The site on this target, an HTH gntR-type domain-containing protein from Actinomycetes, posed a problem of mixed chemistry. Its largely helical surface sets nonpolar side chains among polar and charged ones, so a binder has to cover the greasy patches without leaving buried polar groups unpartnered.

Target sequence: MLSQSVATALRQEMSAGNFQPGEQLSEVKVAEQFGCSRNTLREAFTTLAAERLVERIPHRGVFIATPDAAYIRDLFAARAAIEPAAARWGAFADAPSLISLASSAFECARRNKHQEVSSINQRFHQALVAGLGSATLDEQMSNLLARMRLTFLLVIPRYPQLHAEHIQDNVAVATLIADGKREEATTHLRDSLLETCDTILSFTD

The starting design, a 74-residue minibinder: MDEYLVKRYFKYFLNSARVLLRFIKDGADKEEVRRLEKILKDAEDNADKEDAFDIAGEAYKELLKLARKVYAEQ

This is the structural model for those sequences.
Amino acid sequence: MLSQSVATALRQEMSAGNFQPGEQLSEVKVAEQFGCSRNTLREAFTTLAAERLVERIPHRGVFIATPDAAYIRDLFAARAAIEPAAARWGAFADAPSLISLASSAFECARRNKHQEVSSINQRFHQALVAGLGSATLDEQMSNLLARMRLTFLLVIPRYPQLHAEHIQDNVAVATLIADGKREEATTHLRDSLLETCDTILSFTD
Amino acid sequence: MDEYLVKRYFKYFLNSARVLLRFIKDGADKEEVRRLEKILKDAEDNADKEDAFDIAGEAYKELLKLARKVYAEQ
């Protein structure tokens, strides 16, 4: 369906960091960018609003969501339910590649490519959840990671060290999985998610 | 500011390398482990040098290759 394809493309653009939290979307410009009718775009916005990626404000327009404390708490609660299960039960035919993927962010960080660091983080967590073999969870994780990107865009300018902390945690989880220490990987990931949530919340007030 | 952030990344980079080395060293070639440990230690001891991160980065790429061999042997 065309509207679902537009929603997917917009979600991908948000995940790539191409929209800022609170940014107003021009229906005319966005429809031209994707080559769709305004009616098709409105249907896509309805989907994205239900996914909490945009907000439709009567008489004002459509805005990229701005994560607040409740949004962030809910995002991390969902991640804490899904991602540790993947660390425990996921199937990873090439677990060393998870180490390489997570580690590749250090080179990007060294070159000050912060958007690439965020993208690698998202690819890592997506790959982790993909180990569960559920297309349903893959889709839900994609939505959660788009929300995570909006959250990072809000917080990273105030606390850029957050990227470095995530790279280290991702490598540790991947290494534990590759070494067969799945219960330790699960615990490390859950603790990392909770600590990250607390850290991010300290910057939202 | 950029210099401060680079030092943070370097610290976490070295920590990640040490954790990975610790996990694989019993299954890896001892001479390669010792060589990589020395390079990473030297980079840490010279962390204020302009090229320390680049040197550690090249060692880390070799560490990842070593890890692939160890974990492929299961």
């Amino acid at each position: 369906m065309l509207s679902q394809s537009v929603a997917t493309a917009l979600r991908q653009e948000m995940s790539a960091g191409n929209f800022q939290p609170g940014e107003q979307l021009s229906e005319v410009k966005v429809a031209e960018q994707f080559g769709c009718s305004r009616n098709t775009l409105r249907e896509a916005f309805t989907t994205l609003a239900a996914e909490r990626l945009v907000e439709r404000i009567p008489h004002r327009g459509v805005f990229i969501a701005t994560p607040d404390a409740a949004y962030i708490r809910d995002l991390f609660a969902a991640r804490a339910a899904i991602e540790p299960a993947a660390a425990r039960w996921g199937a990873f035919a090439d677990a060393p590649s998870l180490i390489s993927l997570a580690s590749s962010a250090f080179e990007c960080a060294r070159r000050n490519k912060h958007q690439e660091v965020s993208s690698i983080n998202q690819r890592f967590h997506q790959a982790l959840v993909a180990g569960l073999g559920s297309a349903t969870l893959d889709e839900q994780m994609s939505n959660l990671l788009a929300r995570m990107r909006l959250t990072f865009l809000l917080v990273i300018p105030r606390y850029p060290q957050l990227h470095a902390e995530h790279i280290q945690d991702n490598v540790a989880v991947a290494t534990l999985i590759a070494d067969g220490k799945r219960e330790e990987a699960t615990t490390h990931l859950r603790d990392s998610l909770l600590e990250t949530c607390d850290t991010i919340l300290s910057f939202t007030d | 500011m950029d210099e401060y952030l680079v030092k943070r990344y370097f610290k976490y980079f070295l920590n990640s390398a040490r954790v990975l080395l610790r996990f694989i060293k019993d299954g890896a070639d001892k001479e390669e482990v010792r060589r990589l440990e020395k390079i990473l230690k030297d980079a840490e001891d010279n962390a204020d040098k302009e090229d320390a991160f680049d040197i550690a980065g090249e060692a880390y790429k070799e560490l990842l290759k070593l890890a692939r061999k160890v974990y492929a042997e299961q």

Binder helices 1 and 3 formed the interface. Each variant was compared with the reference, meaning the best design up to that point. All structures and binding effects were predicted by a model, and experiments might show something different.

## Variant 1: F23->R

Binder F23, in helix 1, lay against target T175, L176, D179 and K181. With arginine there, predicted binding was essentially unchanged, and the starting design remained the reference. R23 kept the T175 contact and formed a salt bridge with D179, but sat near the like charge of K181. Repulsion and lost packing may have offset the new ion pair.

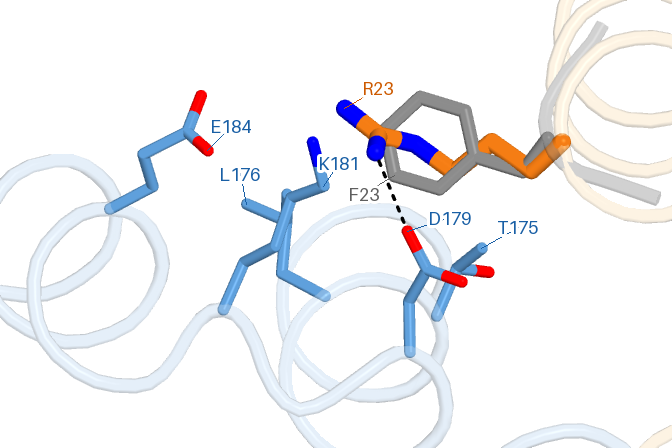
F23->R, with the old side chain in gray, the new one in orange, and target T175, L176, D179 and K181 in blue. Dashes in these pictures mark polar contacts in a single prediction; the discussion ignores those that don't recur across predictions.

## Variant 2: D54->I

Isoleucine replaced binder D54, which formed a salt bridge from helix 3 to target R110. The variant ranked lower and was dropped. It could not be placed reliably on the target, but a plausible cause is that a hydrocarbon side chain cannot balance the arginine's charge.

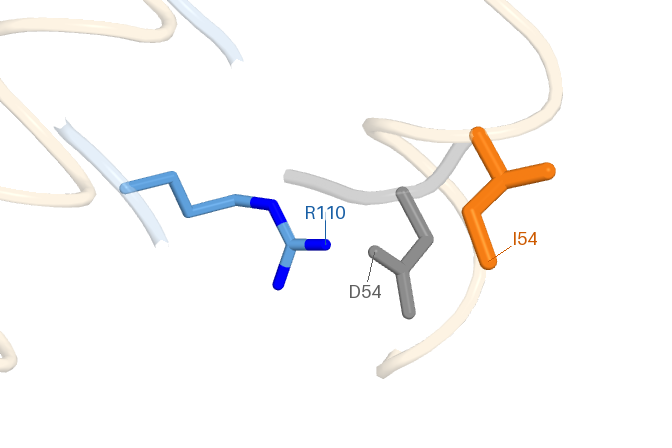
D54->I beside target R110.

## Variant 3: Y9->V

Binder Y9, which reached from helix 1 to target A109, H163 and A164, became valine. Predicted binding was greatly improved, and this variant became the reference. V9 touched target A109 and R110, while a few contacts elsewhere disappeared, including binder R8 with target Q161. The contacts alone did not explain the gain; perhaps a compact side chain let the helix seat more comfortably.

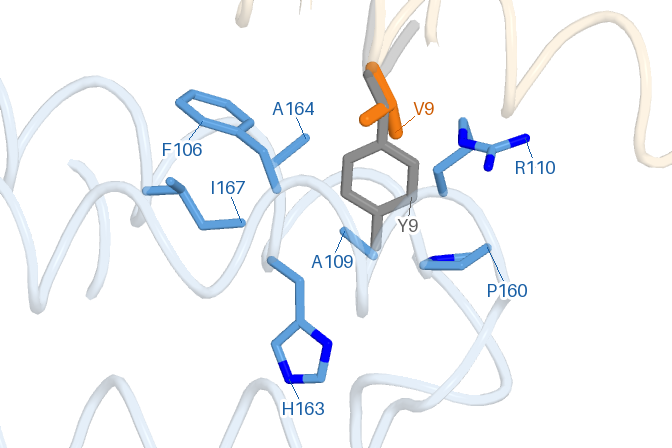
Y9->V among target F106, A109, R110, H163 and A164.

## Variant 4: F13->E, L64->H, Y71->H

In helix 1, binder F13 rested on target F106. In helix 3, L64 only grazed target I99, S100 and S103, while Y71 met target P96, A178 and D179, hydrogen bonding to the last. The triple substitution was far inferior by the score and was not kept. No dependable binding geometry emerged. Burying glutamate against an aromatic ring could be costly, though the three effects could not be separated.

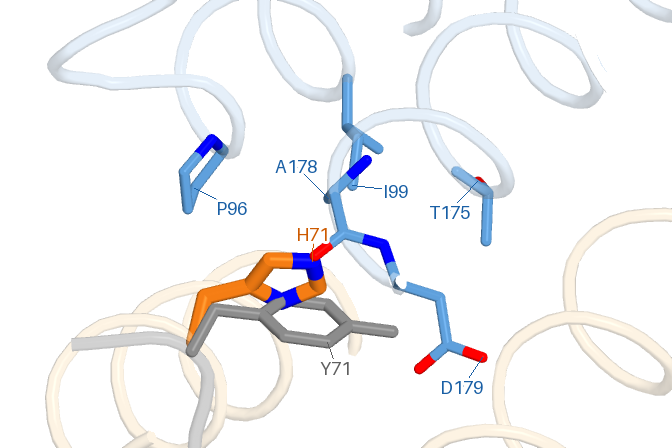
Y71->H laid onto the earlier design's pose, near target P96, A178 and D179.

## Variant 5: F13->L

Leucine replaced the ring of binder F13, which had leaned on target F106. The variant ranked higher and became the reference. L13 still met F106, binder V9 shifted its contact from target R110 to F106, and binder Y4 and V6 reached target Q161 and R110, respectively. A smaller hydrophobic residue probably covered the ring while letting its neighbours approach.

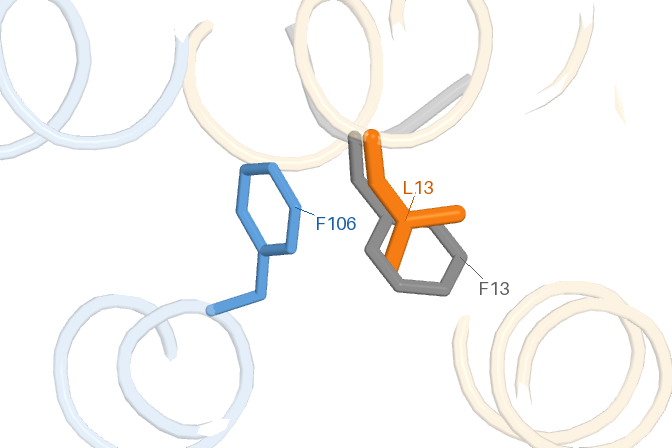
F13->L next to target F106.

## Variant 6: L13->H

Binder L13, in contact with target F106, was changed to histidine. This variant was expected to be a much weaker binder, so leucine stayed. Its position on the target was uncertain. The polar imidazole likely suited this nonpolar spot less well than either leucine or phenylalanine.

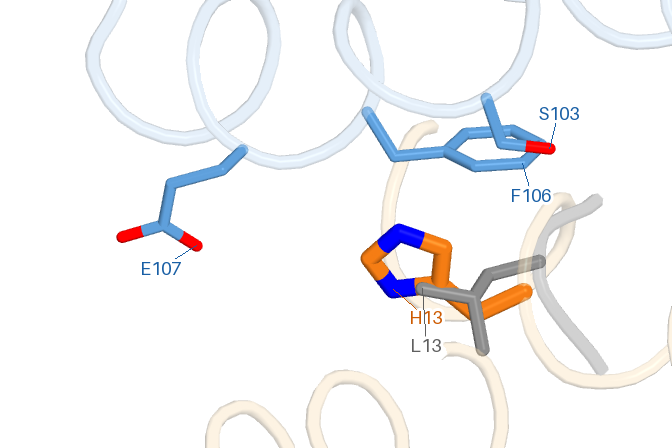
L13->H laid onto the earlier design's pose, with target S103, F106 and E107.

## Variant 7: Y12->A, G27->K, G57->L

Binder Y12, in helix 1, lay across target A164, E165 and Q168. Neither G27 in the same helix nor G57 in helix 3 touched the target consistently. Together the substitutions were expected to enhance affinity, and all three entered the reference.

A12 retained target A164 and Q168, K27 formed a salt bridge with target D179, and L57 rested against target E107, which also paired with binder K61. Added charge pairing, reduced bulk and the replacement of flexible glycines in helices could each have helped, but none was tested alone.

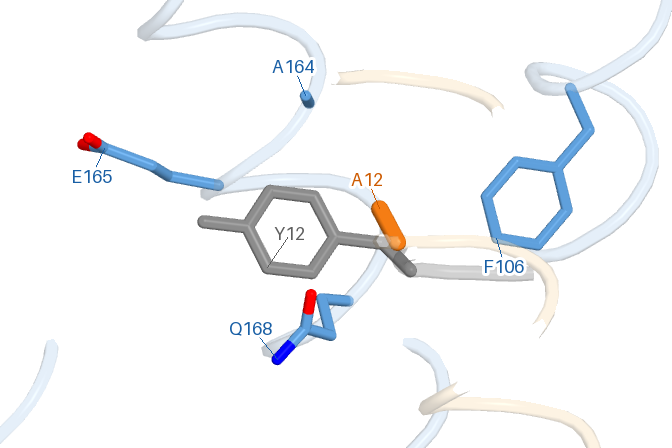
Y12->A facing target A164, E165 and Q168.

## Variant 8: Y4->F

Binder Y4, early in helix 1, touched target Q161 and hydrogen bonded to it. Removing its hydroxyl left the ranking about level, and the reference stood. F4 kept the contact without the hydrogen bond, suggesting that this bond added little, perhaps because water could replace it.

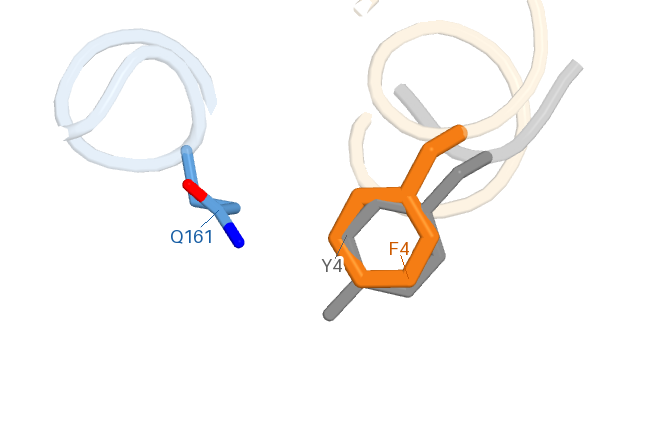
Y4->F beside target Q161.

## Variant 9: S16->V

Valine replaced binder S16, which sat in the middle of helix 1 against target F106 and V171. Predicted binding was sharply reduced, and serine was retained. V16 touched both residues and also target Q168, but binder N15 lost its contact with Q168 and binder Y71 lost its hydrogen bond to target D179. The branched side chain may have crowded a close approach between the proteins.

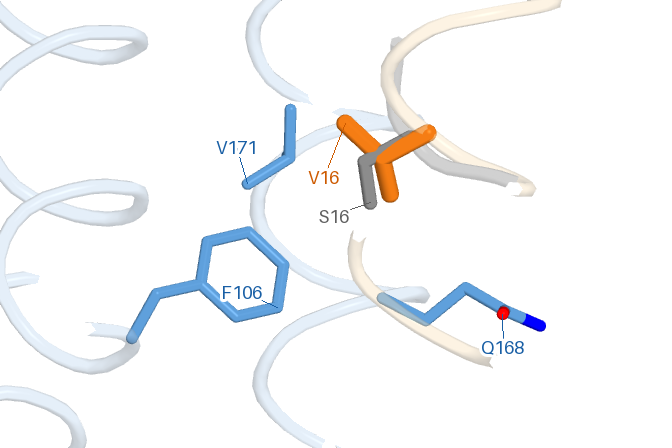
S16->V with target F106, Q168 and V171.

## Variant 10: Y71->P

Binder Y71, which covered target P96 and A178 and hydrogen bonded to D179, became proline. The variant ranked far lower and was set aside. P71 made no lasting contact and the binder shifted, with binder V9 leaving target A109 and binder A12 leaving target A164, although some new contacts formed. Proline's short reach and its tendency to disrupt helices probably unsettled this end of the interface.

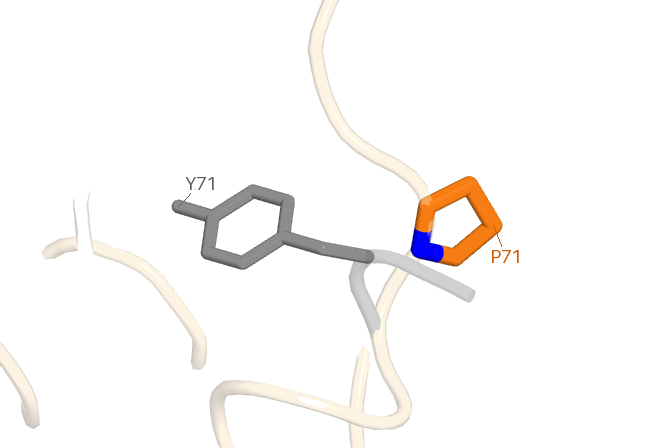
Y71->P, with the old binder laid onto the new pose and no target residue near enough to be drawn.

## Variant 11: Y71->F

Phenylalanine kept the ring of binder Y71 but removed the hydroxyl available to target D179. Predicted affinity hardly moved, leaving the reference in place. F71 lay against target I99, T175, A178 and D179, and binder Q74 now hydrogen bonded to D179. The hydroxyl appeared dispensable, possibly because Q74 compensated.

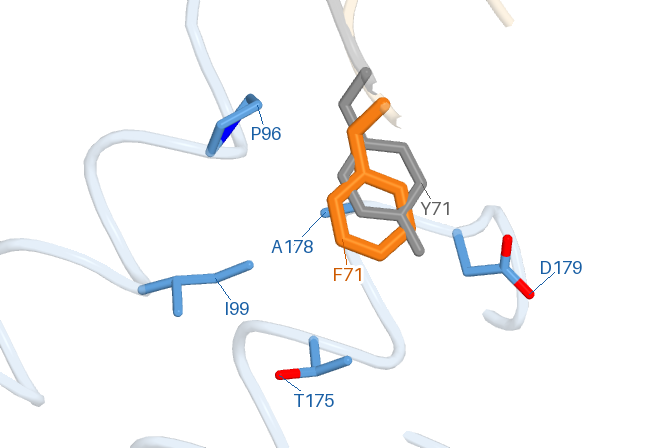
Y71->F among target P96, I99, T175, A178 and D179.

## Variant 12: Y4->K, V19->L, Y71->Q

Before these substitutions, binder Y4 hydrogen bonded to target Q161, V19 in helix 1 touched target T175, and Y71 met target P96, A178 and D179. The combination was comparable by the score and was not carried forward. K4 only brushed Q161, L19 reached target A172 as well as T175, and Q71 kept only P96. Gains and losses may have cancelled, but in this setting position 71 did not need a ring.

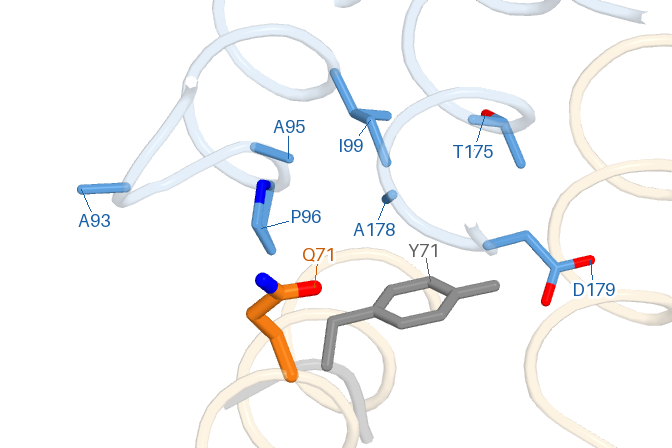
Y71->Q near target P96, I99, A178 and D179.

## Variant 13: R68->L

Binder R68, in helix 3, formed a salt bridge with target D94 and leaned on target P96. Leucine was expected to leave affinity much the same, so arginine remained. L68 kept the P96 contact, while binder L64 and Y71 both picked up target I99. Either the salt bridge contributed little or the rearranged packing made up for it.

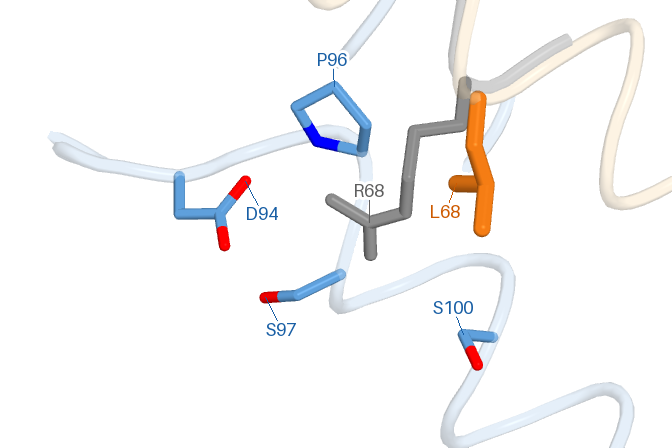
R68->L with target D94, P96, S97 and S100.

## Variant 14: L64->P

Proline replaced binder L64, a helix 3 residue touching target S103. The variant ranked alongside the reference and did not displace it. P64 met target I99 and S100, and binder L57 gained target F106 and R110. These contacts may have balanced the usual cost of a helical proline, though they did not clearly explain the tolerance.

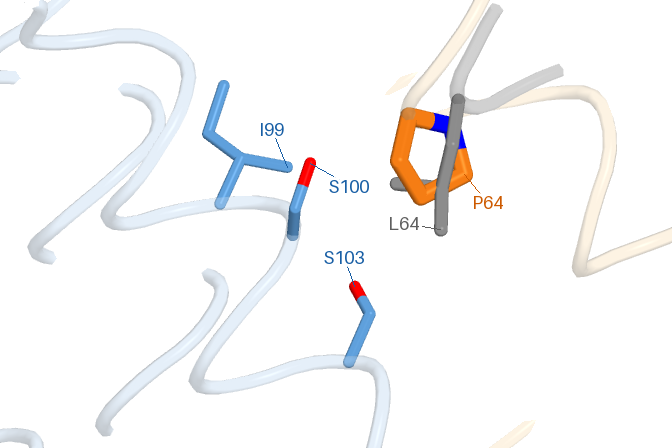
L64->P beside target I99, S100 and S103.

## Variant 15: L13->W, N15->T, R68->V

In helix 1, binder L13 contacted target F106 and binder N15 contacted target Q168; in helix 3, R68 engaged target D94 and P96. Changing all three was expected to reduce affinity severely, and the reference was kept. The modelled complex was too uncertain for its contacts to be read. Crowding by tryptophan would fit the preference for leucine over phenylalanine at position 13, but threonine and valine are also modest helix formers, and no cause was isolated.

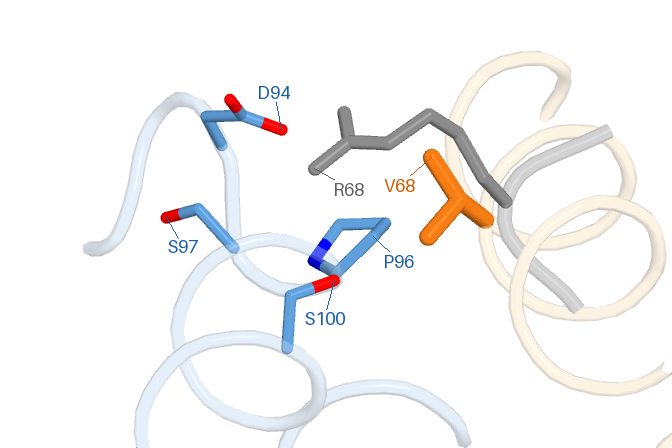
R68->V laid onto the earlier design's pose, near target D94 and P96.

## The final design

Variant 7 was the best overall and ranked far higher than the start. It carried Y9->V, Y12->A, F13->L, G27->K and G57->L, and its interface was predicted with confidence.

Final sequence: MDEYLVKRVFKALLNSARVLLRFIKDKADKEEVRRLEKILKDAEDNADKEDAFDIALEAYKELLKLARKVYAEQ

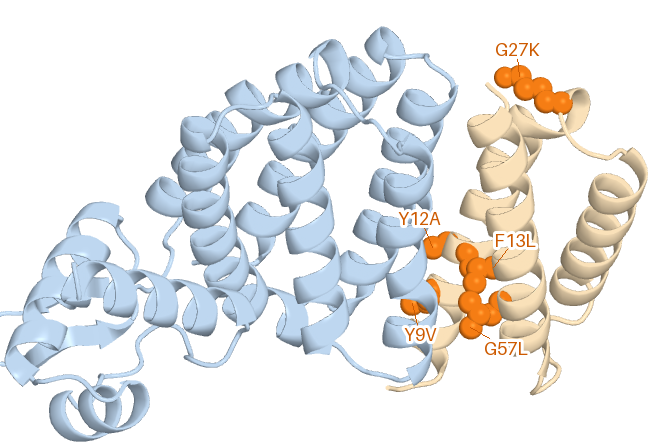
The whole final complex, with the target in pale blue, the binder in pale orange and side chains that differ from the start as orange spheres.

## What the target wants from a binder

The predictions favored compact side chains where binder helix 1 crossed target F106, A109, A164 and V171: valine at 9, leucine at 13 and serine at 16. Around this core they favored complementary charge, most clearly binder D54 opposite target R110. Alanine at 12, lysine at 27 near target D179 and leucine at 57 near target E107 were favored as a group.

Binder position 71 seemed to need a side chain able to reach the target surface around P96 and A178, with tyrosine and phenylalanine equivalent and glutamine tolerated in one combination. Binder positions 4, 23, 64 and 68 each accepted a single substitution with little predicted effect.

The predictions argued against tyrosine at 9, histidine at 13, valine at 16, isoleucine at 54 and proline at 71. Charged or very large residues at 13 also looked risky, though they appeared only alongside other substitutions.